# Design review: a helical minibinder for Imm1

The target is the immunity protein Imm1 from Actinoplanes, and the sequence used here may be a single domain of it.

Target sequence: MSAHEIYDLVDGIALVIAGWDPGHGSYYVHIYEDGDAWPCPSIELGDDATPITEPEWVLDILDGYATAPEGFVETLRADAEKEGVSDMQAMLAVAQPLSAAYQLSETEVPF

The binder is a 63-residue miniprotein with two helices.

Starting design: HLEELAREQDRFNETRMNNLLRLMREAEGAGDEVAFQFHLRAYKRTRVVARVTRKRIARLAAQ

The predicted pose of the binder on its target:
Amino acid sequence: MSAHEIYDLVDGIALVIAGWDPGHGSYYVHIYEDGDAWPCPSIELGDDATPITEPEWVLDILDGYATAPEGFVETLRADAEKEGVSDMQAMLAVAQPLSAAYQLSETEVPF
Amino acid sequence: HLEELAREQDRFNETRMNNLLRLMREAEGAGDEVAFQFHLRAYKRTRVVARVTRKRIARLAAQ
């Protein structure tokens, strides 16, 4: 799992971390606003319900919260190539069919 | 095909945001701060997803 802290933050944003999560086979973005307590970010994307499969989407998510360093897309892509997908996630992808259809119809609210 | 999927996601995001706003108003009217904050977090997250989805649609439509 890679983790990159983004330092060029918009006012009101306390911490931004993005990277590649081989456990989900997905990029991820965590955005902490002022007043958020670790480890509970206000924005948490990059799981089975909200997969981020392209590193360019990470920059789209960051827009309005932080400015990524130059070459960040390439850095993220290299992370995913290096770390790949975990053996557990590869096994789950093979077993998939009904879960994919369900995810398209409605993402369960994470309550 | 990809554009069609993104537009379906956009409709789902809008429906979900509207439902969350309704749940927030109901929680506020009931004085249920815990439920309100829970729905607010989900709403903030969904608004980001909606913005990204609309950017994806714009890029696909321009191809």

The site runs from the target's strand residues Glu33 and Ile43 to Leu45 across to a helix bearing Trp57, Asp60 and Ile61, with loops on either side. It offers a hydrophobic patch bordered by acidic side chains. The binder's helix 2 lies along it, while helix 1 touches the target's Ser105 and Glu106 through Phe12.

All structures and binding changes described here are computed, and none comes from a laboratory measurement. Each mutant is built on, and compared with, the best design so far, called the parent.

## Helix 2 and the hydrophobic patch

The first mutant pairs R45K with V48I and is predicted to be neutral, so the parent stays. In the parent, Arg45 hydrogen-bonds to the target's Glu44 backbone and Thr50, rests on Leu45 and forms a salt bridge with Asp47. The binder's Val48 sits among the target's Ile43, Leu45, Ile61 and Tyr65. Both swaps conserve chemical character, which may explain the tolerance, but the mutant's placement is too uncertain to read new contacts.

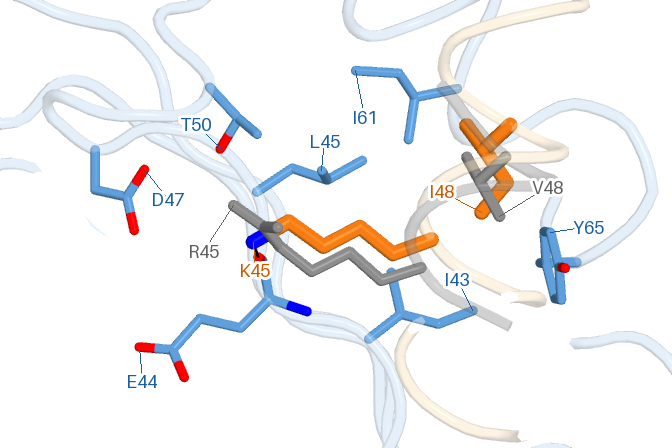
R45K and V48I beside target residues Ile43, Leu45, Asp47 and Tyr65, with old side chains in gray, new ones in orange and the target's residues in blue. The close-ups each come from a single predicted structure, whose polar contacts are dashed; the discussion ignores those that don't recur across predictions.

With V48A, V49T and K55R, computed binding goes down. Alanine would fill less of the patch than Val48, and threonine adds a hydroxyl where Val49 grazes the target's Leu45. Arginine keeps the charge that Lys55 offers the target's Asp63. Lost hydrophobic packing is a plausible cause, though no swap is isolated and no reliable pose emerges.

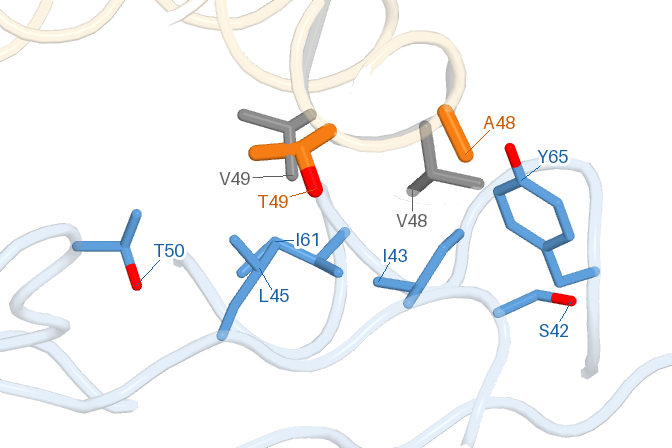
V48A and V49T near the target's Ile43, Leu45, Ile61 and Tyr65.

F38L with R59V is computed to be unfavorable. The binder's Phe38 has no lasting contact with the target, whereas Arg59 forms a salt bridge with the target's Asp60, which valine cannot do. That loss is the likelier explanation, although the mutant's position on the target is unresolved.

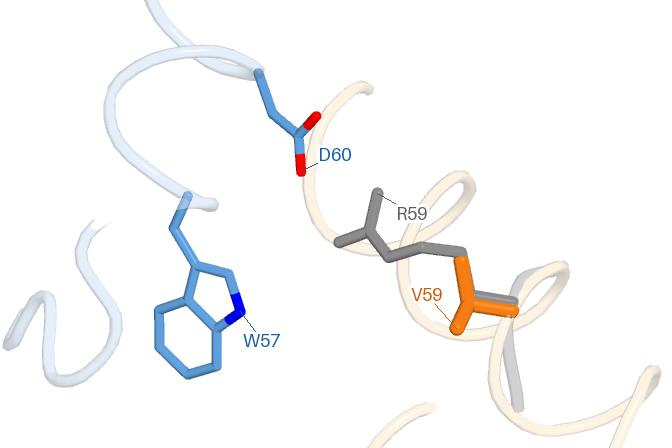
R59V near the target's Trp57 and Asp60, with the mutant overlaid on the parent's pose.

## Along the acidic border

The combination of Q9K, R45K and R51Q is predicted to be beneficial and becomes the parent. The binder shifts on the target. Lys9 now lies against the target's Phe111, where Gln9 made no regular contact. Lys45 packs on the target's Leu45 and Thr50 without arginine's hydrogen bonds. Gln51 still hydrogen-bonds to the target backbone at Asp60 and Asp63, giving up Arg51's bond to Ile61, and the binder's Lys55 gains packing on Asp63. The smaller side chains may let helix 2 settle more comfortably, but the credit belongs to the three swaps together.

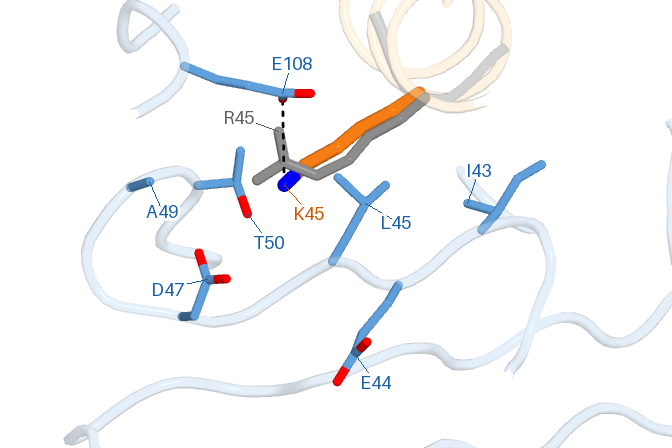
R45K among the target's Glu44, Leu45, Asp47 and Thr50.

R41H, Q51S and R59N together send computed binding sharply down. In the parent, these binder positions supply a hydrogen bond to the target's Pro41 backbone, bonds to the Asp60 and Asp63 backbone, and the Asp60 salt bridge. Each replacement is shorter and may fall short of its partner. The mutant cannot be placed with confidence.

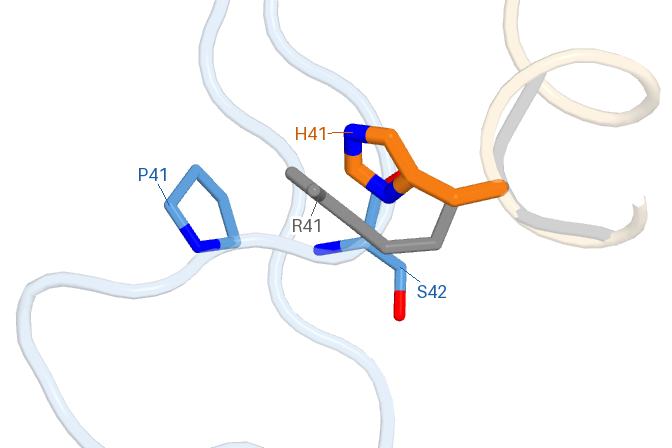
R41H next to the target's Pro41 and Ser42, superimposed on the parent's pose.

A mutant carrying N13F, V52K and R56V is predicted to be strongly deleterious. The binder's Asn13 has no steady partner, but Val52 nestles against the target's Trp57, Asp60 and Ile61, and Arg56 leans on Trp57. Lysine would bring a charge into a largely hydrophobic contact, and valine would offer the tryptophan less surface than arginine does. With no dependable pose, both explanations remain inferences.

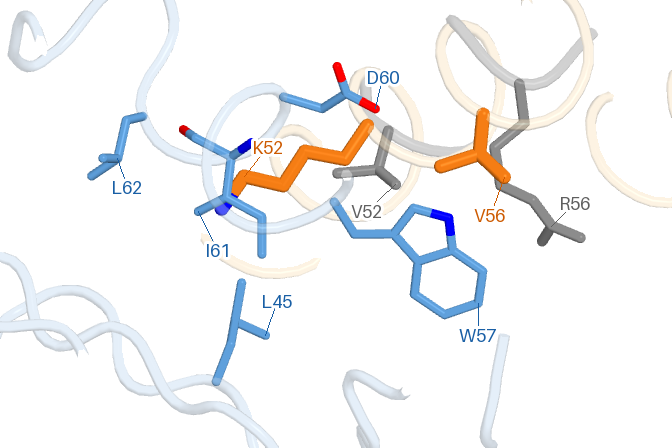
V52K and R56V by the target's Trp57, Asp60 and Ile61, shown on the parent's pose.

## Helix 1 and the edges of the interface

F36Y alone is computed to be favorable and is carried forward. Neither phenylalanine nor tyrosine at this helix 2 position holds a contact with the target, and the binder's Lys9 loosens from the target's Phe111. The contacts do not explain the gain.

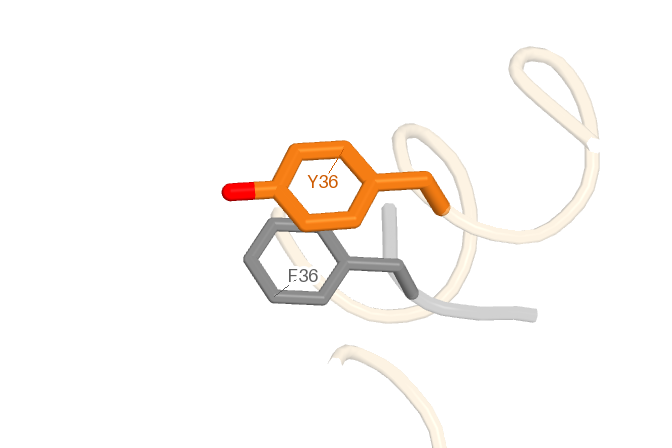
F36Y, with no target residue near enough to be drawn.

F12E leaves computed binding about where it was, and the parent is kept. By now the binder's Phe12 has no persistent target contact, and glutamate makes none either. A salt bridge between the binder's Lys45 and the target's Asp47, present in this parent, disappears in the mutant, which suggests that it is dispensable.

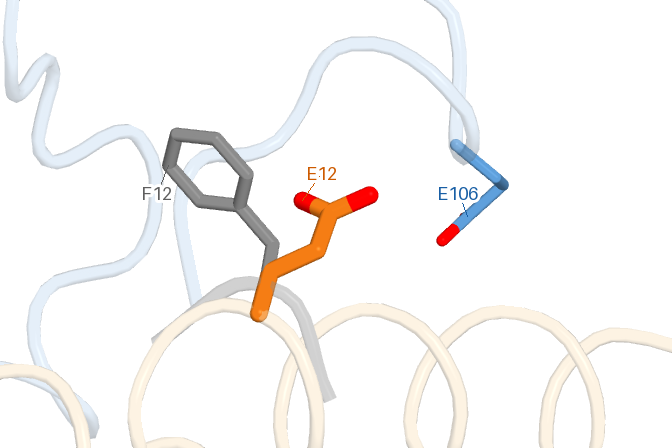
F12E near the target's Glu106.

Combining H1F, Q51Y and R59H is computed to be very unfavorable. The binder's His1 lies outside the interface. Tyrosine is a bulky substitute for Gln51 against the target's Asp60 and Asp63 backbone, and histidine, short and mostly uncharged, is a poor stand-in for Arg59 opposite Asp60. Either could be responsible, and the model settles on no clear binding arrangement.

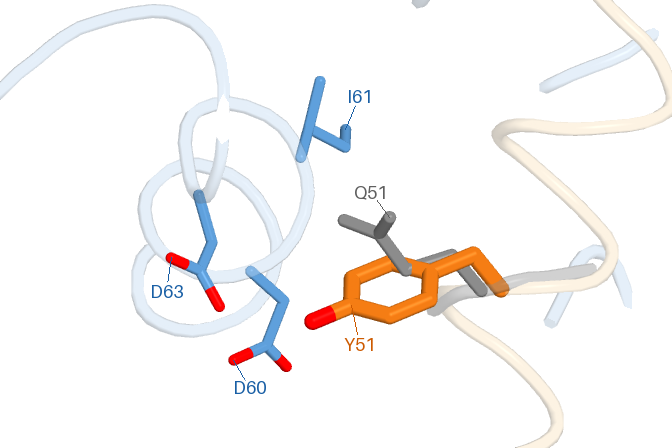
Q51Y beside the target's Asp60, Ile61 and Asp63, laid over the parent's pose.

Computed binding falls with L60A. This position near the end of helix 2 has no stable target contact before or after, and the only addition is the binder's Phe12 resting on the target's Thr107. The interface offers no explanation, though the leucine may support the binder's own fold.

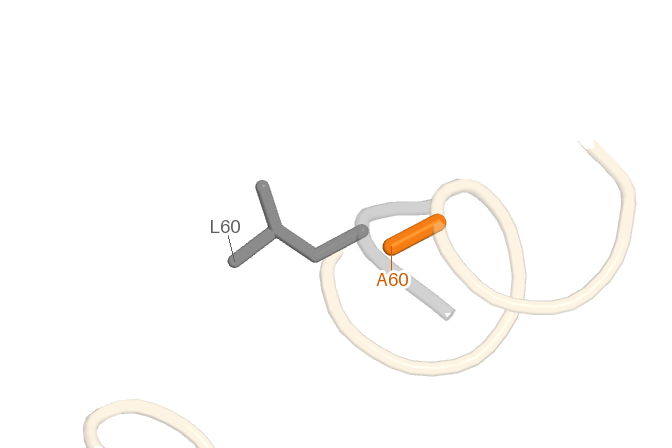
L60A, which has no target residue close enough to show.

L5Q, K9N and F12I are together predicted to be neutral and are not adopted. Binder positions 5 and 12 stay without firm contacts. Where Lys9 only brushes the target's tail, Asn9 packs on Pro110 and Phe111 and hydrogen-bonds to the Phe111 backbone. The binder's Arg16 also reaches the target's Val109, yet these extra contacts bring no net predicted gain.

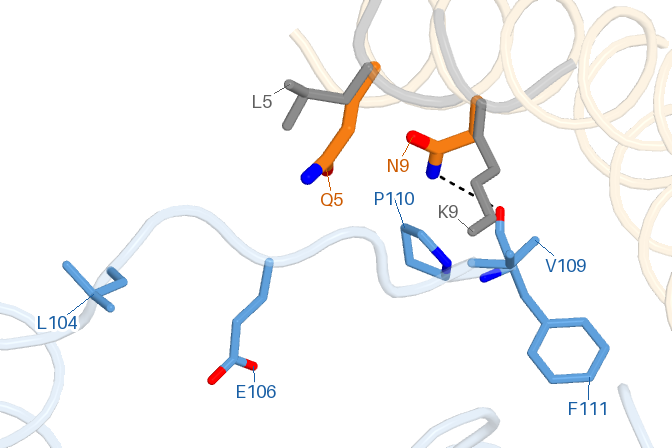
K9N and L5Q near the target's Val109, Pro110 and Phe111.

The single swap K9A is predicted to be deleterious. Alanine packs on the target's Pro110, replacing lysine's fleeting touches on Glu106, Val109, Pro110 and Phe111. A longer polar side chain may suit this acidic tail better, even when its contacts are loose.

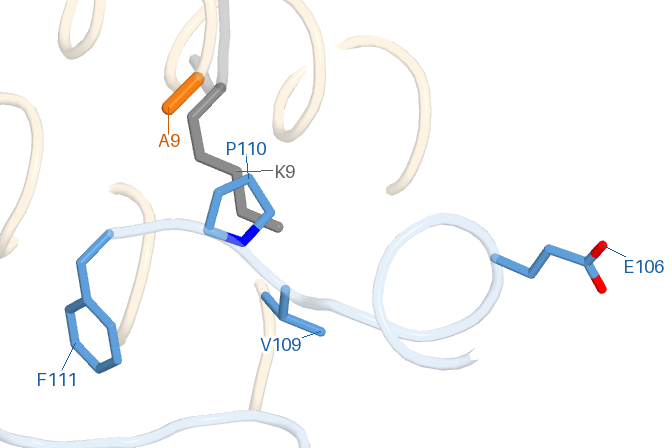
K9A facing the target's Glu106, Val109, Pro110 and Phe111.

## The strand edge and neighboring loops

For F12K, K45S and Q51H, computed binding drops steeply. Binder position 12 has already accepted other side chains, so suspicion falls on helix 2. Serine lacks the length and charge with which Lys45 covers the target's Leu45 and Thr50 and pairs with Asp47. Histidine may not reproduce Gln51's hydrogen bonds to the target backbone. No trustworthy pose is available to check either idea.

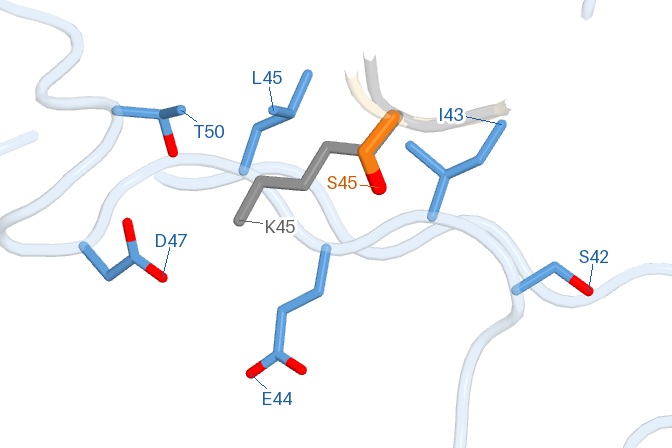
K45S near the target's Leu45, Asp47 and Thr50, placed on the parent's pose.

R41L by itself is predicted to be strongly deleterious. Leucine packs on the target's Ser42 but cannot donate Arg41's hydrogen bond to the Pro41 backbone. The salt bridge from the binder's Lys45 to the target's Asp47 also goes, but F12E loses that without a predicted cost. The missing arginine, with its reach, charge and hydrogen bond, is therefore the better explanation.

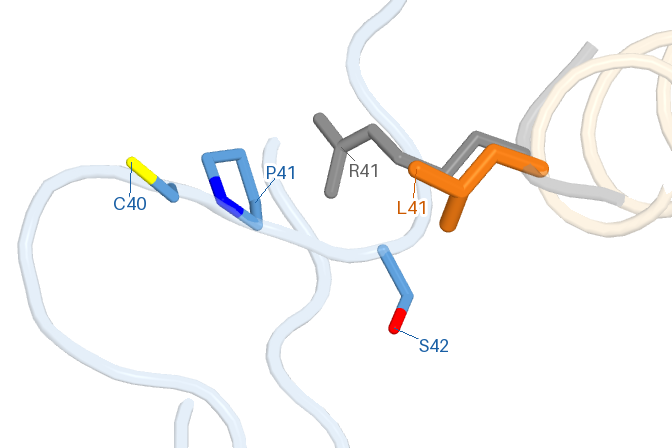
R41L against the target's Cys40, Pro41 and Ser42.

R41I with K44L is computed to be highly unfavorable. Isoleucine cannot bond to the target's Pro41 backbone, and leucine cannot replace the salt bridge from the binder's Lys44 to the target's Glu33. The pose is uncertain, and since removing Arg41 is costly on its own, the share due to Lys44 is unknown.

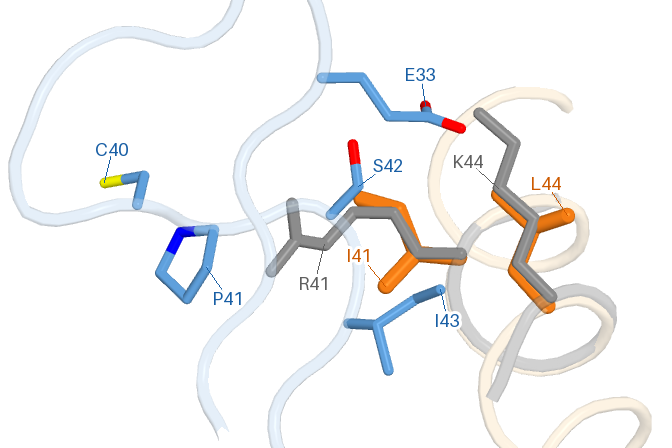
R41I and K44L near the target's Glu33, Pro41 and Ile43, overlaid on the parent's pose.

Computed binding goes far down with K9Q, F12M and Q51R, which restore the starting residues at positions 9 and 51. Gln9 packs on the target's Pro110 and Phe111 and bonds to the Pro110 backbone, while Met12 finds no regular partner. Arg51 regains the bond to the target's Ile61 backbone, and the binder's Arg16 engages Glu108 and Val109. The binder's Lys55 loses its packing on the target's Asp63, but the contacts mostly grow and do not account for so large a drop.

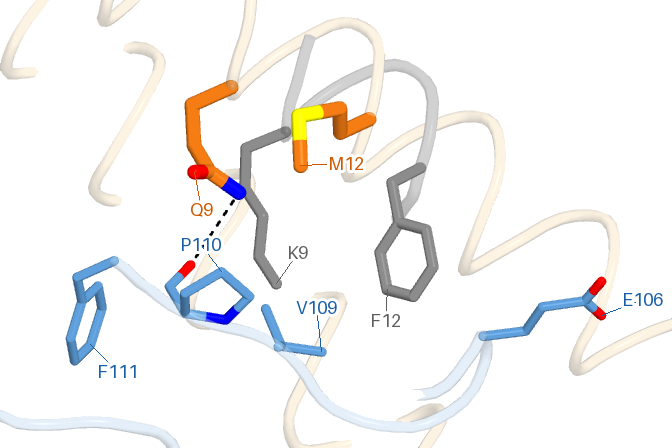
K9Q and F12M alongside the target's Glu106, Val109, Pro110 and Phe111.

## Both helices and the target's tail

A6L with A61L is predicted to be strongly beneficial, and this mutant becomes the parent. Neither alanine has a steady target contact. Leu6 only skims the target's Val109 and Phe111, and the binder's Leu61 stays clear of the target. The larger change is nearby: the binder's Lys9 packs on Phe111, and its Thr53 gains a backbone-to-backbone hydrogen bond with that residue. The leucines may help seat the tail between the helices or steady the binder, but their contributions cannot be separated.

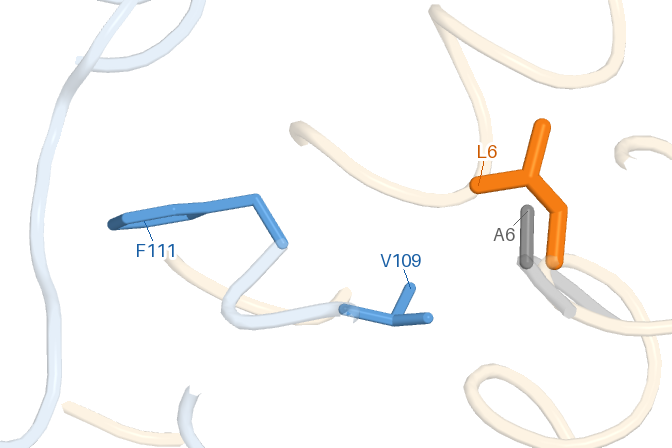
A6L next to the target's Val109 and Phe111.

K45I is computed to be very unfavorable, and the mutant has no well-defined pose. In this parent, Lys45 packs on the target's Leu45 and Thr50 without a steady salt bridge. Isoleucine is hydrophobic enough for such packing, so the loss suggests a need for a long, flexible side chain with a positive tip near the target's Glu44 and Asp47.

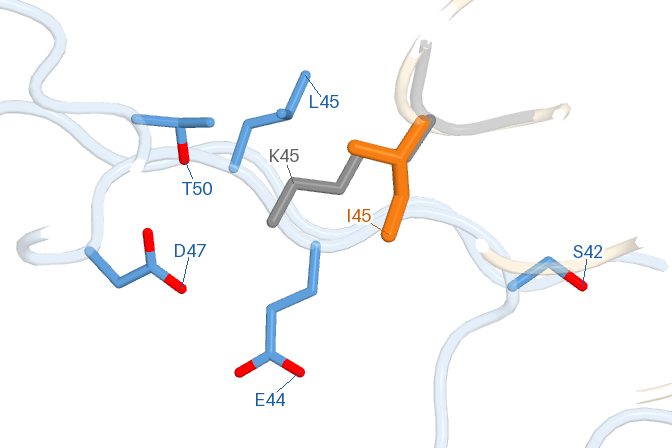
K45I by the target's Glu44, Leu45, Asp47 and Thr50, superimposed on the parent's pose.

With K9R, K44R and T53D, computed binding falls a long way. In the parent, Lys9 bonds to the target's Val109 backbone and packs on Val109 and Phe111, Lys44 touches Ile43 and pairs with Glu33, and Thr53 packs on and bonds to Phe111. The arginines preserve charge, whereas aspartate would put a negative charge beside Phe111 and its terminal carboxylate. That makes T53D the leading suspect, though it is not tested alone and the pose is unreliable.

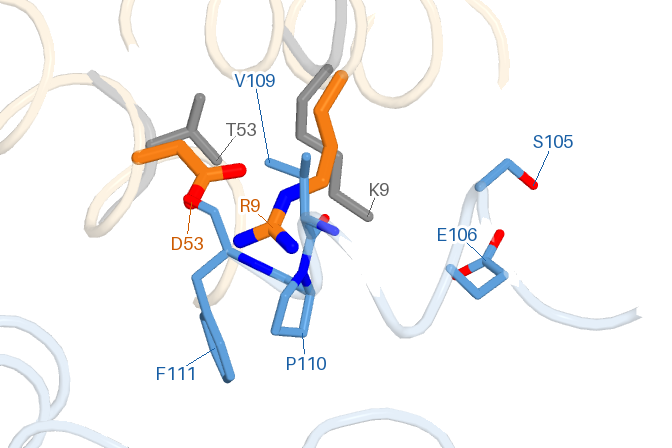
K9R and T53D near the target's Val109, Pro110 and Phe111, shown on the parent's pose.

## The interface as a whole

The best design carries A6L, Q9K, F36Y, R45K, R51Q and A61L. Its predicted binding is far better than that of the starting design, and its interface is modelled with confidence.

Final design: HLEELLREKDRFNETRMNNLLRLMREAEGAGDEVAYQFHLRAYKKTRVVAQVTRKRIARLLAQ

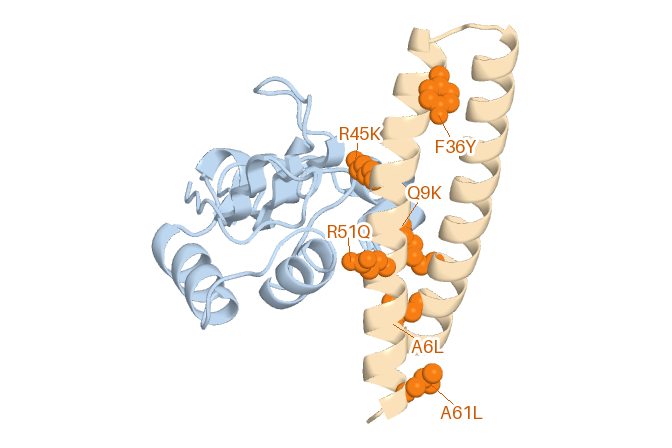
The final complex, with the target in pale blue, the binder in pale orange and the side chains that differ from the start as orange spheres.

The predictions favor a hydrophobic center on helix 2, with Val48 on the target's Ile43, Leu45, Ile61 and Tyr65, and Val52 on Trp57 and Ile61. Around it they favor long, basic binder residues: Arg41 for the target's Pro41 backbone, Lys44 for Glu33, Lys45 over Leu45 and Thr50, Lys55 for Asp63, Arg56 on Trp57 and Arg59 for Asp60. Single swaps support this at positions 41 and 45, while the rest depends on combined mutants. At binder position 51, glutamine is the preferred donor to the target's Asp60 and Asp63 backbone, again on combined evidence.

The target's Val109 and Phe111 form a further contact area, held by the binder's Leu5, Lys9, Val49, Val52 and Thr53. This area deserves caution if the target chain continues in the full protein. The binder's Tyr36, Leu60 and the Leu6 and Leu61 pair are favored despite little or no direct contact, and position 12 appears permissive.

The predictions argue against hydrophobic replacements at binder positions 41 and 45 and against alanine at 9 or 60. More tentatively, they disfavor shrinking Val48, charging position 52, removing Arg59 or placing an acid at 53.